Biochemist: The target is a lactococcin 972 family bacteriocin, with this sequence: MKIKTLVAAAVVGVAALMPSASQAATAATGGFYWSPDGGAQSASLNDPRSGHCYTLRGTHPPFYAMNATDRTARYYSSAGCSGYRGSVAPGMSGNVTRYVKFG

The starting binder is a nanobody: QVQLQESGGGSVQPGGSLTLSCAASGYTYSVIMTGWFRQAPGKENEGVAAIIIPRGSTTYADSVKGRFTISRDNAKDTVYLRMNSLKPEDTAIYYCASLVPPGPGTLPKMYWGQGTQVTVSS

Backbone model:
Amino acid sequence: MKIKTLVAAAVVGVAALMPSASQAATAATGGFYWSPDGGAQSASLNDPRSGHCYTLRGTHPPFYAMNATDRTARYYSSAGCSGYRGSVAPGMSGNVTRYVKFG
Amino acid sequence: QVQLQESGGGSVQPGGSLTLSCAASGYTYSVIMTGWFRQAPGKENEGVAAIIIPRGSTTYADSVKGRFTISRDNAKDTVYLRMNSLKPEDTAIYYCASLVPPGPGTLPKMYWGQGTQVTVSS
């Protein structure tokens, strides 16, 4: 499955210099689960924010993970989610790095 | 213990419609996701559609978007795949699968049905 992500570009006019509430990042629906220590116990992110870089807790990356959200999970080599390494589609599992972004 | 039974497969002409059903039982923990997957001869298993429980968010493969609709019976335990405008390339064995944790705090596992054949031929 492919993620349908609406990347909304916020256009702020220069003439309107008033501070405004930032557009809230949309969230995926569902849970992202992984094995933080390589065993049977899981950690999870529920309804993760799209576009936000998550640092997964755990002692043994890469983590076996299951993406039960409606958005693709992309994983990266570096903190702040740089260095794209791969993705896990909705309903799929895979071994992910510590740094994961949804959307 | 989790049991899934697909039904509704068959043969249709291109442009035809079929509705697949997935009846589920035996859950010991709440279902997280139910989906439809398909495998055509010589090809890898492909996700088709999924519904995220409890809120019912849906997702579709690009190849079926606009043609297929996944839905869940509000009474529970049955998930449907309405397939319209079928093409020969939709020919595959279709599997229902549910994602359920086998125990508290454990990584969820995917449980699979036996599959139902869908054949689209002129």

Numbering runs sequentially along each chain, with no antibody scheme. How does the nanobody sit?

Structural biologist: All the structures and outcomes here are computed, and only experiments could confirm them. In CDR3, Leu107 lies against target Trp34, Ser42 and Tyr64, while the backbones of Gly105 and Leu107 hydrogen-bond to target Ser42 and Ala40, respectively. Binder Leu99 meets target Met66, and both Pro108 and CDR1's Ile32 rest on target Tyr33. Binder Met33 touches target Ala68 and Gly91. In CDR2, Ile52 contacts target Thr69, Ser57 hydrogen-bonds to target Asp70, and Arg55 forms a salt bridge with target Asp47.

Biochemist: With that as the current lead, what does p.Met33Glu/p.Leu107Gln do?

Structural biologist: It ranks worse. The variant has no reliable placement, so its contacts are unknown. Two hydrophobic side chains that lay against the target become charged or polar, probably making them costlier to bury.

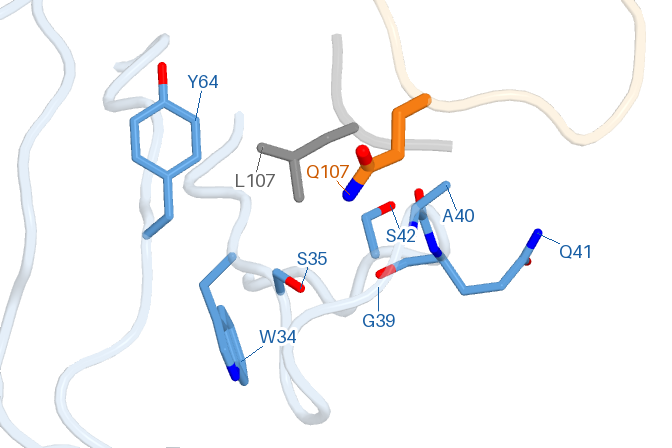
Substitution p.Leu107Gln is overlaid on the earlier pose, with the old side chain gray, the new one orange, and target residues including Trp34, Ser42 and Tyr64 blue. These views use one predicted model apiece and draw its polar contacts as dashes; some don't hold up in repeat predictions, and the text doesn't count them.

Biochemist: What about p.Leu107Asp/p.Pro108Phe?

Structural biologist: That pair is computed to be unfavorable, and no clear pose emerges. Aspartate would bring a charge beside target Trp34 and Tyr64, while phenylalanine replaces the compact proline on target Tyr33. Either could be responsible.

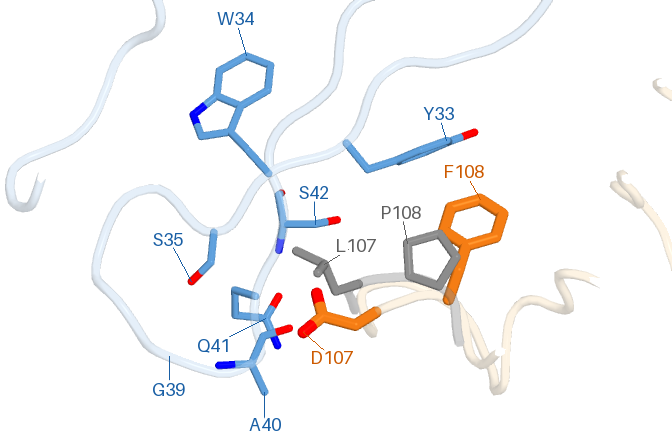
Substitutions p.Leu107Asp/p.Pro108Phe are laid onto the earlier pose near target Tyr33, Trp34 and Ser42.

Biochemist: And p.Met33Tyr/p.Ile52Phe/p.Leu107Gly?

Structural biologist: It also ranks worse, so the starting design stays. Without a dependable pose, I can only infer that the rings crowd the surface around target Ala68 and Thr69, or that glycine gives up leucine's packing and loosens CDR3.

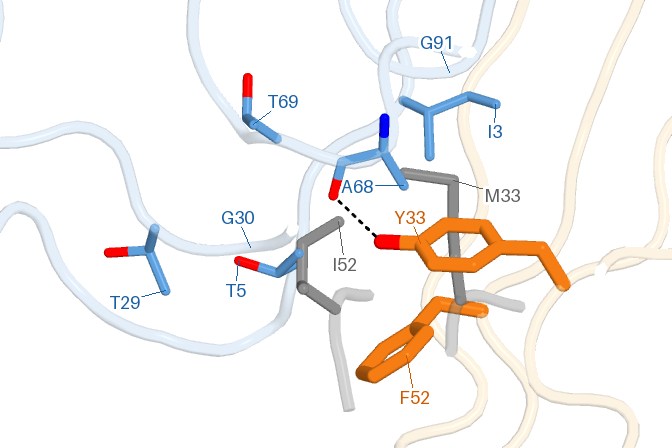
Substitutions p.Met33Tyr/p.Ile52Phe are shown with target Ala68, Thr69 and Gly91.

Biochemist: How does p.Leu99Trp/p.Leu107Phe fare?

Structural biologist: This variant ranks better and becomes the current lead. Binder Trp99 still meets target Met66. Phe107 keeps leucine's contacts, including the backbone hydrogen bond, and also reaches target Tyr33, Ala65 and Met66. The pose shifts, bringing binder Met33 against target Pro90 and adding a hydrogen bond from the Thr106 backbone to target Ser42. A broad nonpolar ring plausibly suits this aromatic patch, though the two substitutions share the credit.

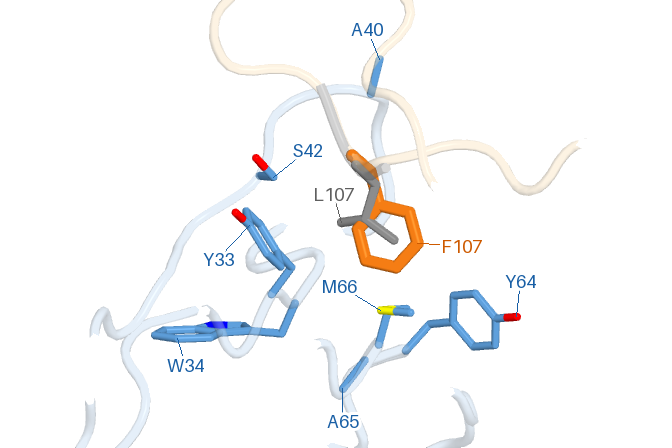
Substitution p.Leu107Phe is shown among target Tyr33, Trp34, Tyr64 and Met66.

Biochemist: On that background, what comes of p.Arg55Ser/p.Thr59Glu in CDR2?

Structural biologist: It ranks far worse. In the current lead, Arg55 touches target Thr29 and pairs with Asp47, while binder Thr59 rests on target Pro90. The variant cannot be placed reliably. Removing a positive charge and adding a negative one probably suits this region poorly, given target Asp47 and Asp70.

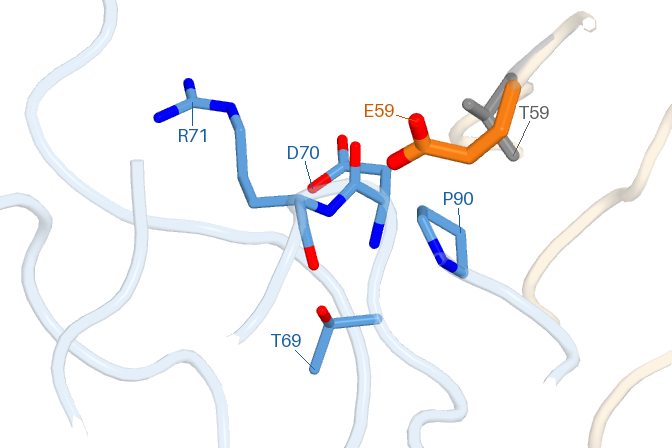
Substitution p.Thr59Glu is superimposed on the earlier pose beside target Asp70, Arg71 and Pro90.

Biochemist: What happens with p.Ile52Arg?

Structural biologist: It is computed to be strongly unfavorable. Isoleucine sits against target Thr69 and Asp70, and with arginine there is no convincing pose. Despite the nearby aspartate, a long, charged side chain apparently fits this spot badly.

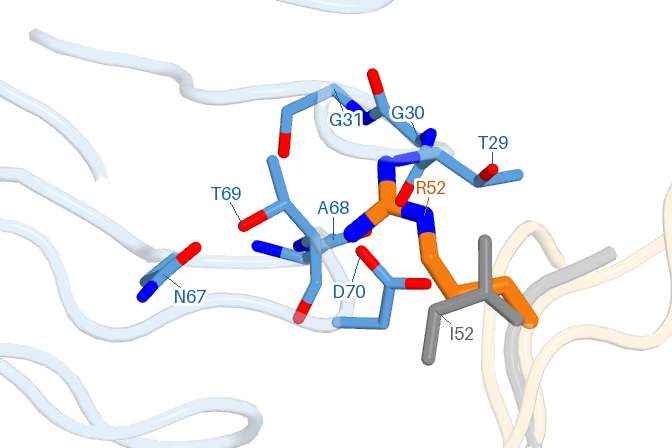
Substitution p.Ile52Arg is laid onto the earlier pose near target Thr29, Thr69 and Asp70.

Biochemist: And p.Ile52Met at the same position?

Structural biologist: Methionine ranks worse than isoleucine. It keeps target Asp70 but trades Thr69 for Thr29, and the pose shifts. Binder Phe37 and Trp99 gain contacts around target Gly91, but the Arg55 salt bridge goes, as does the packing of Ile32 on target Tyr33 and of Met33 on target Gly91. That suggests shape matters here as well as hydrophobicity.

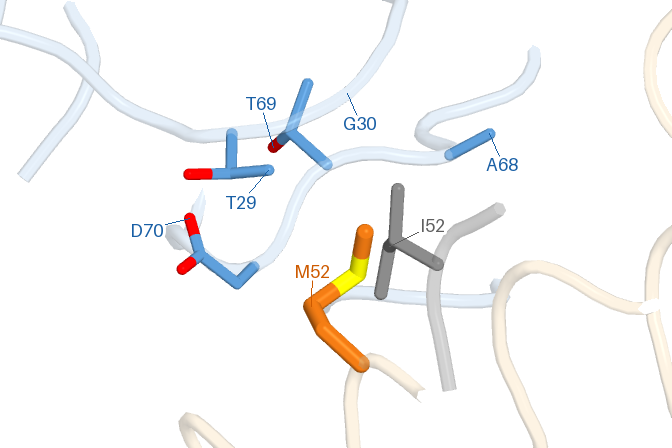
Substitution p.Ile52Met is shown with target Thr29, Thr69 and Asp70.

Biochemist: What does p.Pro101Leu do in CDR3?

Structural biologist: It ranks far better and is carried forward. Proline had no consistent contact, whereas leucine lies against target Tyr33; binder Thr59 also picks up target Asp70. This single substitution owns the gain, probably by covering more of the tyrosine ring, although freeing the backbone from proline may contribute.

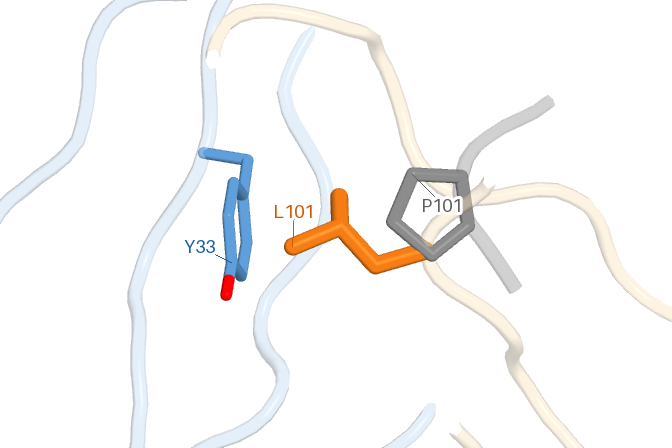
Substitution p.Pro101Leu is shown beside target Tyr33.

Biochemist: How about p.Pro54Ala in CDR2?

Structural biologist: That is computed to be unfavorable. Neither residue holds a steady contact, so the effect looks indirect. The pose shifts: binder Ile52 loses target Thr29 and binder Thr59 loses target Pro90, while framework Phe37 and Trp112 reach target Leu6 and Ile3. Proline may help shape the loop in this background.

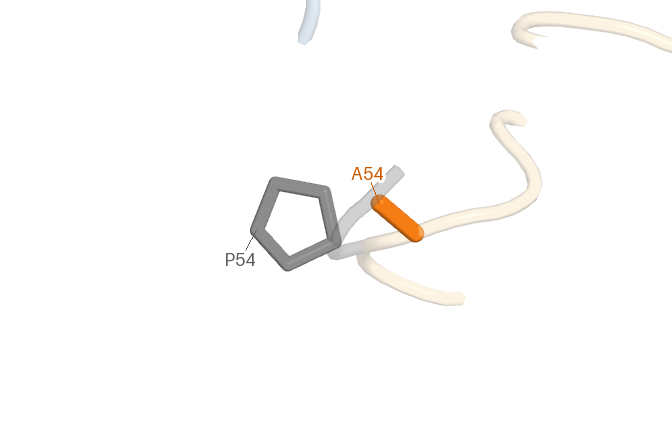
Substitution p.Pro54Ala is shown with no target residue close enough to draw.

Biochemist: What is the result for p.Arg55Tyr/p.Thr59Ser?

Structural biologist: The pair ranks worse. Tyr55 leans on target Thr29 but cannot replace arginine's salt bridge to target Asp47. Ser59 retains threonine's contacts with target Asp70 and Pro90, so the lost charge pair is the likelier cause.

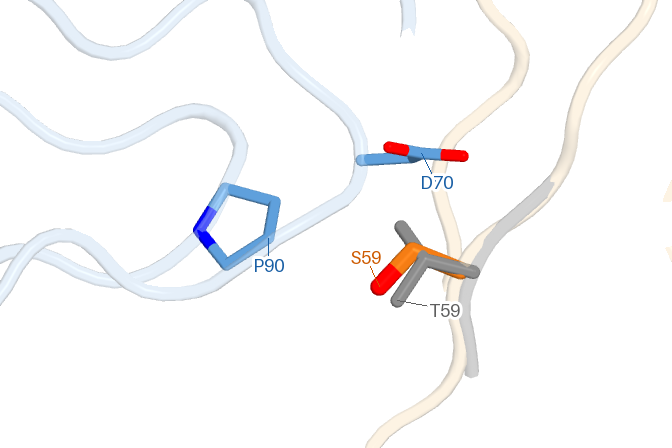
Substitution p.Thr59Ser from this pair is shown with target Asp70 and Pro90.

Biochemist: And p.Thr59Ser alone?

Structural biologist: It ranks about the same, and the current lead keeps threonine. Both residues touch target Asp70 and Pro90, so the methyl group seems dispensable. This points to the replacement of Arg55 as the cost in the previous variant.

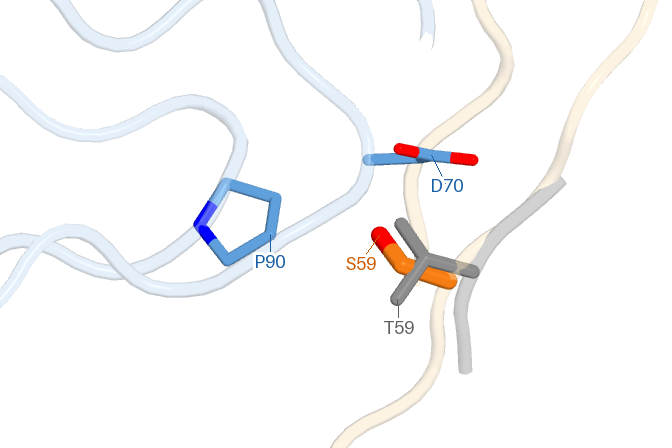
Substitution p.Thr59Ser alone is shown next to target Asp70 and Pro90.

Biochemist: Where does p.Pro108Tyr rank?

Structural biologist: Far worse than the current lead. Proline rested on target Tyr33, and the variant has no trustworthy pose. As with phenylalanine earlier, a large ring may crowd the site, or CDR3 may need proline's rigidity here.

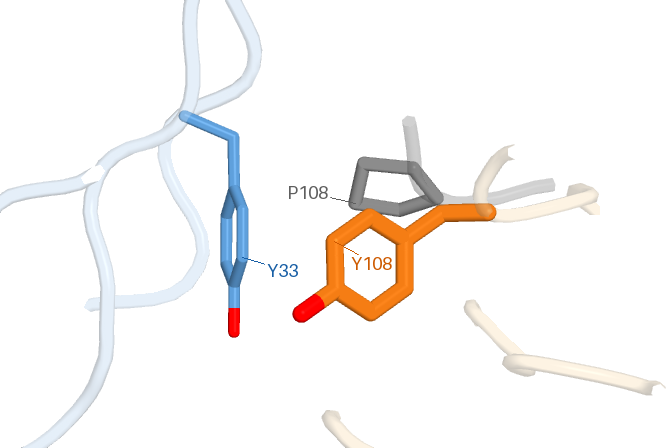
Substitution p.Pro108Tyr is overlaid on the earlier pose beside target Tyr33.

Biochemist: What about p.Leu101Thr/p.Phe107Ser?

Structural biologist: Together they are computed to be strongly unfavorable, with no reliable pose. Leu101 and Phe107 both covered target Tyr33, and Phe107 also reached target Trp34 and Tyr64. Small hydroxyl-bearing side chains probably leave much of that surface uncovered.

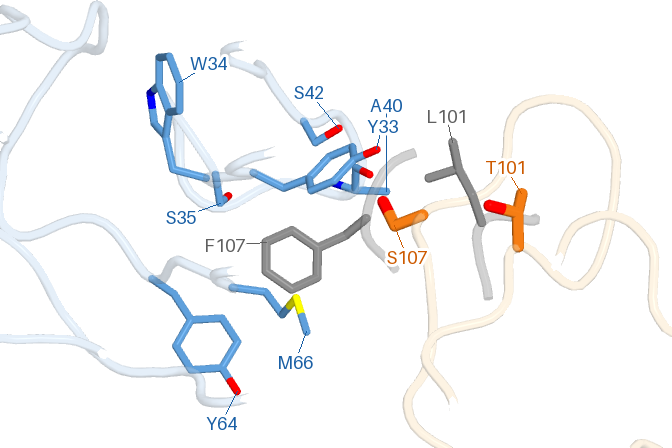
Substitutions p.Leu101Thr/p.Phe107Ser are laid onto the earlier pose near target Tyr33, Trp34 and Tyr64.

Biochemist: How does p.Ile52Leu/p.Trp99Phe/p.Phe107Gln come out?

Structural biologist: It ranks far worse, and its placement is uncertain. Leucine changes the branching beside target Thr29, Thr69 and Asp70. Phe99 lacks the ring NH that would sustain Trp99's hydrogen bond to the target Gly91 backbone. Gln107 puts an amide at the aromatic patch. Their separate costs are unknown.

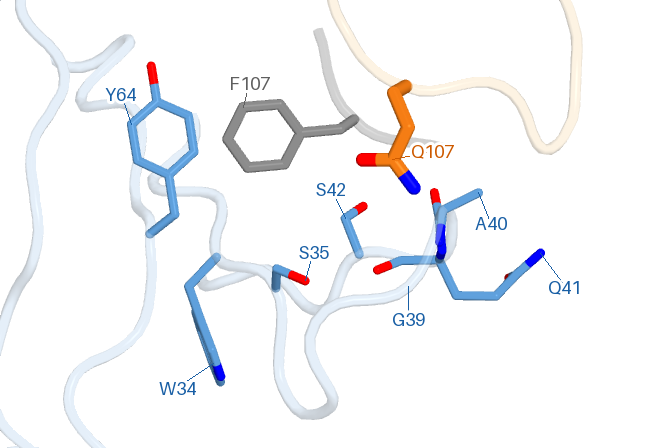
Substitution p.Phe107Gln is superimposed on the earlier pose near target Trp34, Ser42 and Tyr64.

Biochemist: And p.Trp99Val/p.Phe107Tyr?

Structural biologist: This one is computed to be strongly unfavorable. The nanobody adopts a different pose, in which Val99 touches target Tyr33 and Met66 without the Gly91 hydrogen bond, and Tyr107 has no lasting contact. The added hydroxyl may be hard to accommodate, but losing tryptophan's bulk could also drive the rearrangement.

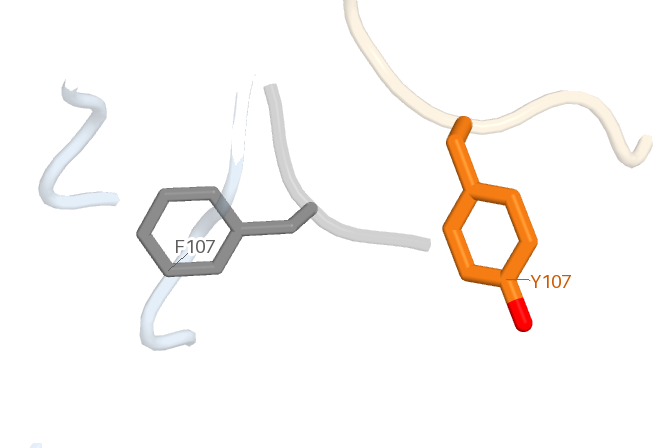
Substitution p.Phe107Tyr is shown with the old binder laid onto the new pose and no target residue near enough to draw.

Biochemist: What does p.Ile52Val/p.Met110Arg do?

Structural biologist: It ranks better, and both substitutions enter the current lead. Val52 keeps target Thr29, Thr69 and Asp70 with a smaller, still beta-branched side chain. In CDR3, Met110 only grazed target Gly91, and Arg110 has no steady partner. Binder Met33 exchanges target Pro90 and Gly91 for Thr69. These contacts don't clearly explain the gain or assign it to either substitution.

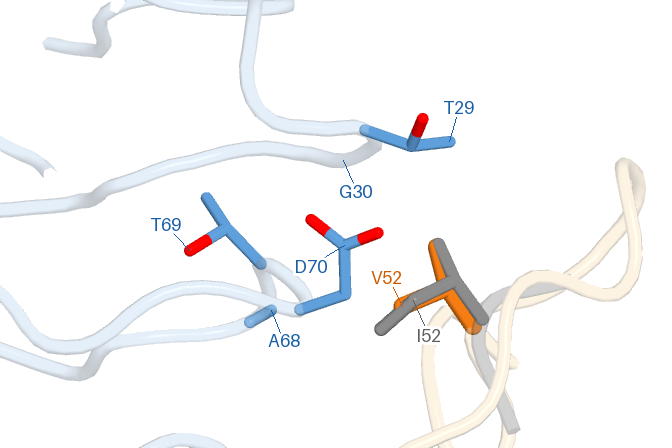
Substitution p.Ile52Val is shown with target Thr29, Thr69 and Asp70.

Biochemist: How does p.Leu101Phe compare?

Structural biologist: It ranks far worse. Both side chains lie against target Tyr33, so the contacts don't explain the drop. Perhaps leucine fits against that ring in a way the larger, flat phenylalanine cannot.

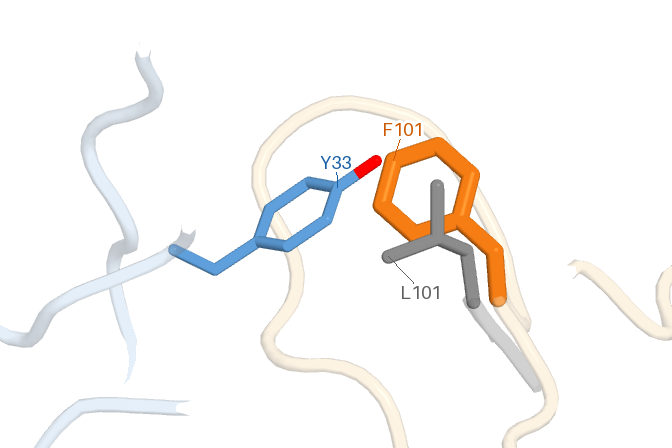
Substitution p.Leu101Phe is shown beside target Tyr33.

Biochemist: What about p.Met33Ala/p.Pro54Ala/p.Thr106Ile?

Structural biologist: The combination is computed to be favorable and becomes the current lead. Binder Met33 rested on target Ala68 and Thr69, whereas Ala33 just brushes target Met66 and Gly91. Ala54 gains target Thr29. Ile106 only skims target Ala40 and Ser42, without Thr106's backbone hydrogen bond. As the pose shifts, binder Ala50 meets target Gly91, and Val52 moves from target Thr29, Thr69 and Asp70 to Ala68 and Pro90. The smaller residue 33 may let CDR2 settle differently, but no variant isolates that. Since p.Pro54Ala alone ranks worse in an earlier background, its effect may depend on context or be outweighed here.

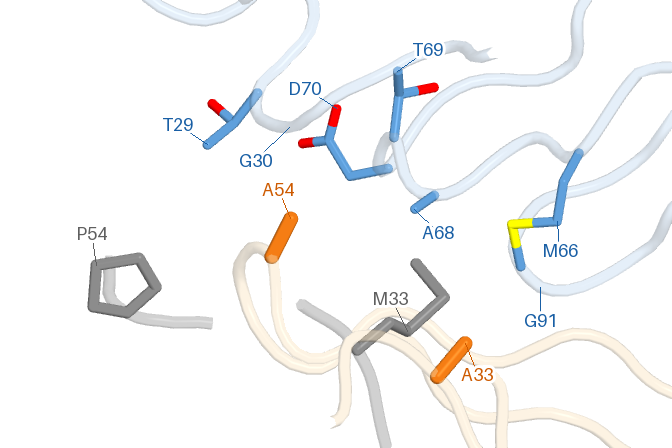
Substitutions p.Met33Ala/p.Pro54Ala are shown with target Thr29, Met66, Ala68 and Gly91.

Biochemist: Which design ranks best overall?

Structural biologist: That one, with this sequence: QVQLQESGGGSVQPGGSLTLSCAASGYTYSVIATGWFRQAPGKENEGVAAIVIARGSTTYADSVKGRFTISRDNAKDTVYLRMNSLKPEDTAIYYCASWVLPGPGIFPKRYWGQGTQVTVSS

It carries p.Met33Ala/p.Ile52Val/p.Pro54Ala/p.Leu99Trp/p.Pro101Leu/p.Thr106Ile/p.Leu107Phe/p.Met110Arg. It ranks far better than the start, and its interface is predicted with confidence.

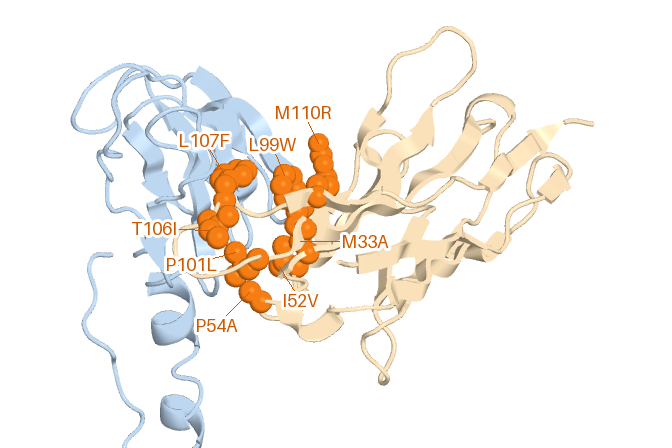
The whole final complex shows the target in pale blue and the binder in pale orange, with side chains that differ from the start as orange spheres.

Biochemist: So what does this target want from a binder?

Structural biologist: The predictions favor a hydrophobic CDR3 over target Tyr33, Trp34, Tyr64 and Met66. Binder Leu101, the clearest single gain, joins Ile32 and Pro108 around target Tyr33. The large rings of Trp99 and Phe107, favored as a pair, cover the adjoining surface, while binder Gly105 and Phe107 make backbone hydrogen bonds to target Ser42 and Ala40.

In CDR2, they favor a compact beta-branched residue at 52, threonine or serine at 59, and arginine at 55, whose salt bridge is to target Asp47 initially and Asp70 in the final design. Binder Ala33, Ala54, Ile106 and Arg110 have support only in combination.

They argue against arginine or methionine at binder position 52, phenylalanine at 101, aromatic rings at 108 and losing the positive charge at 55. Every variant with a polar residue or glycine at 107 also ranks worse, though always alongside other substitutions, so a large nonpolar side chain is the best-supported choice there.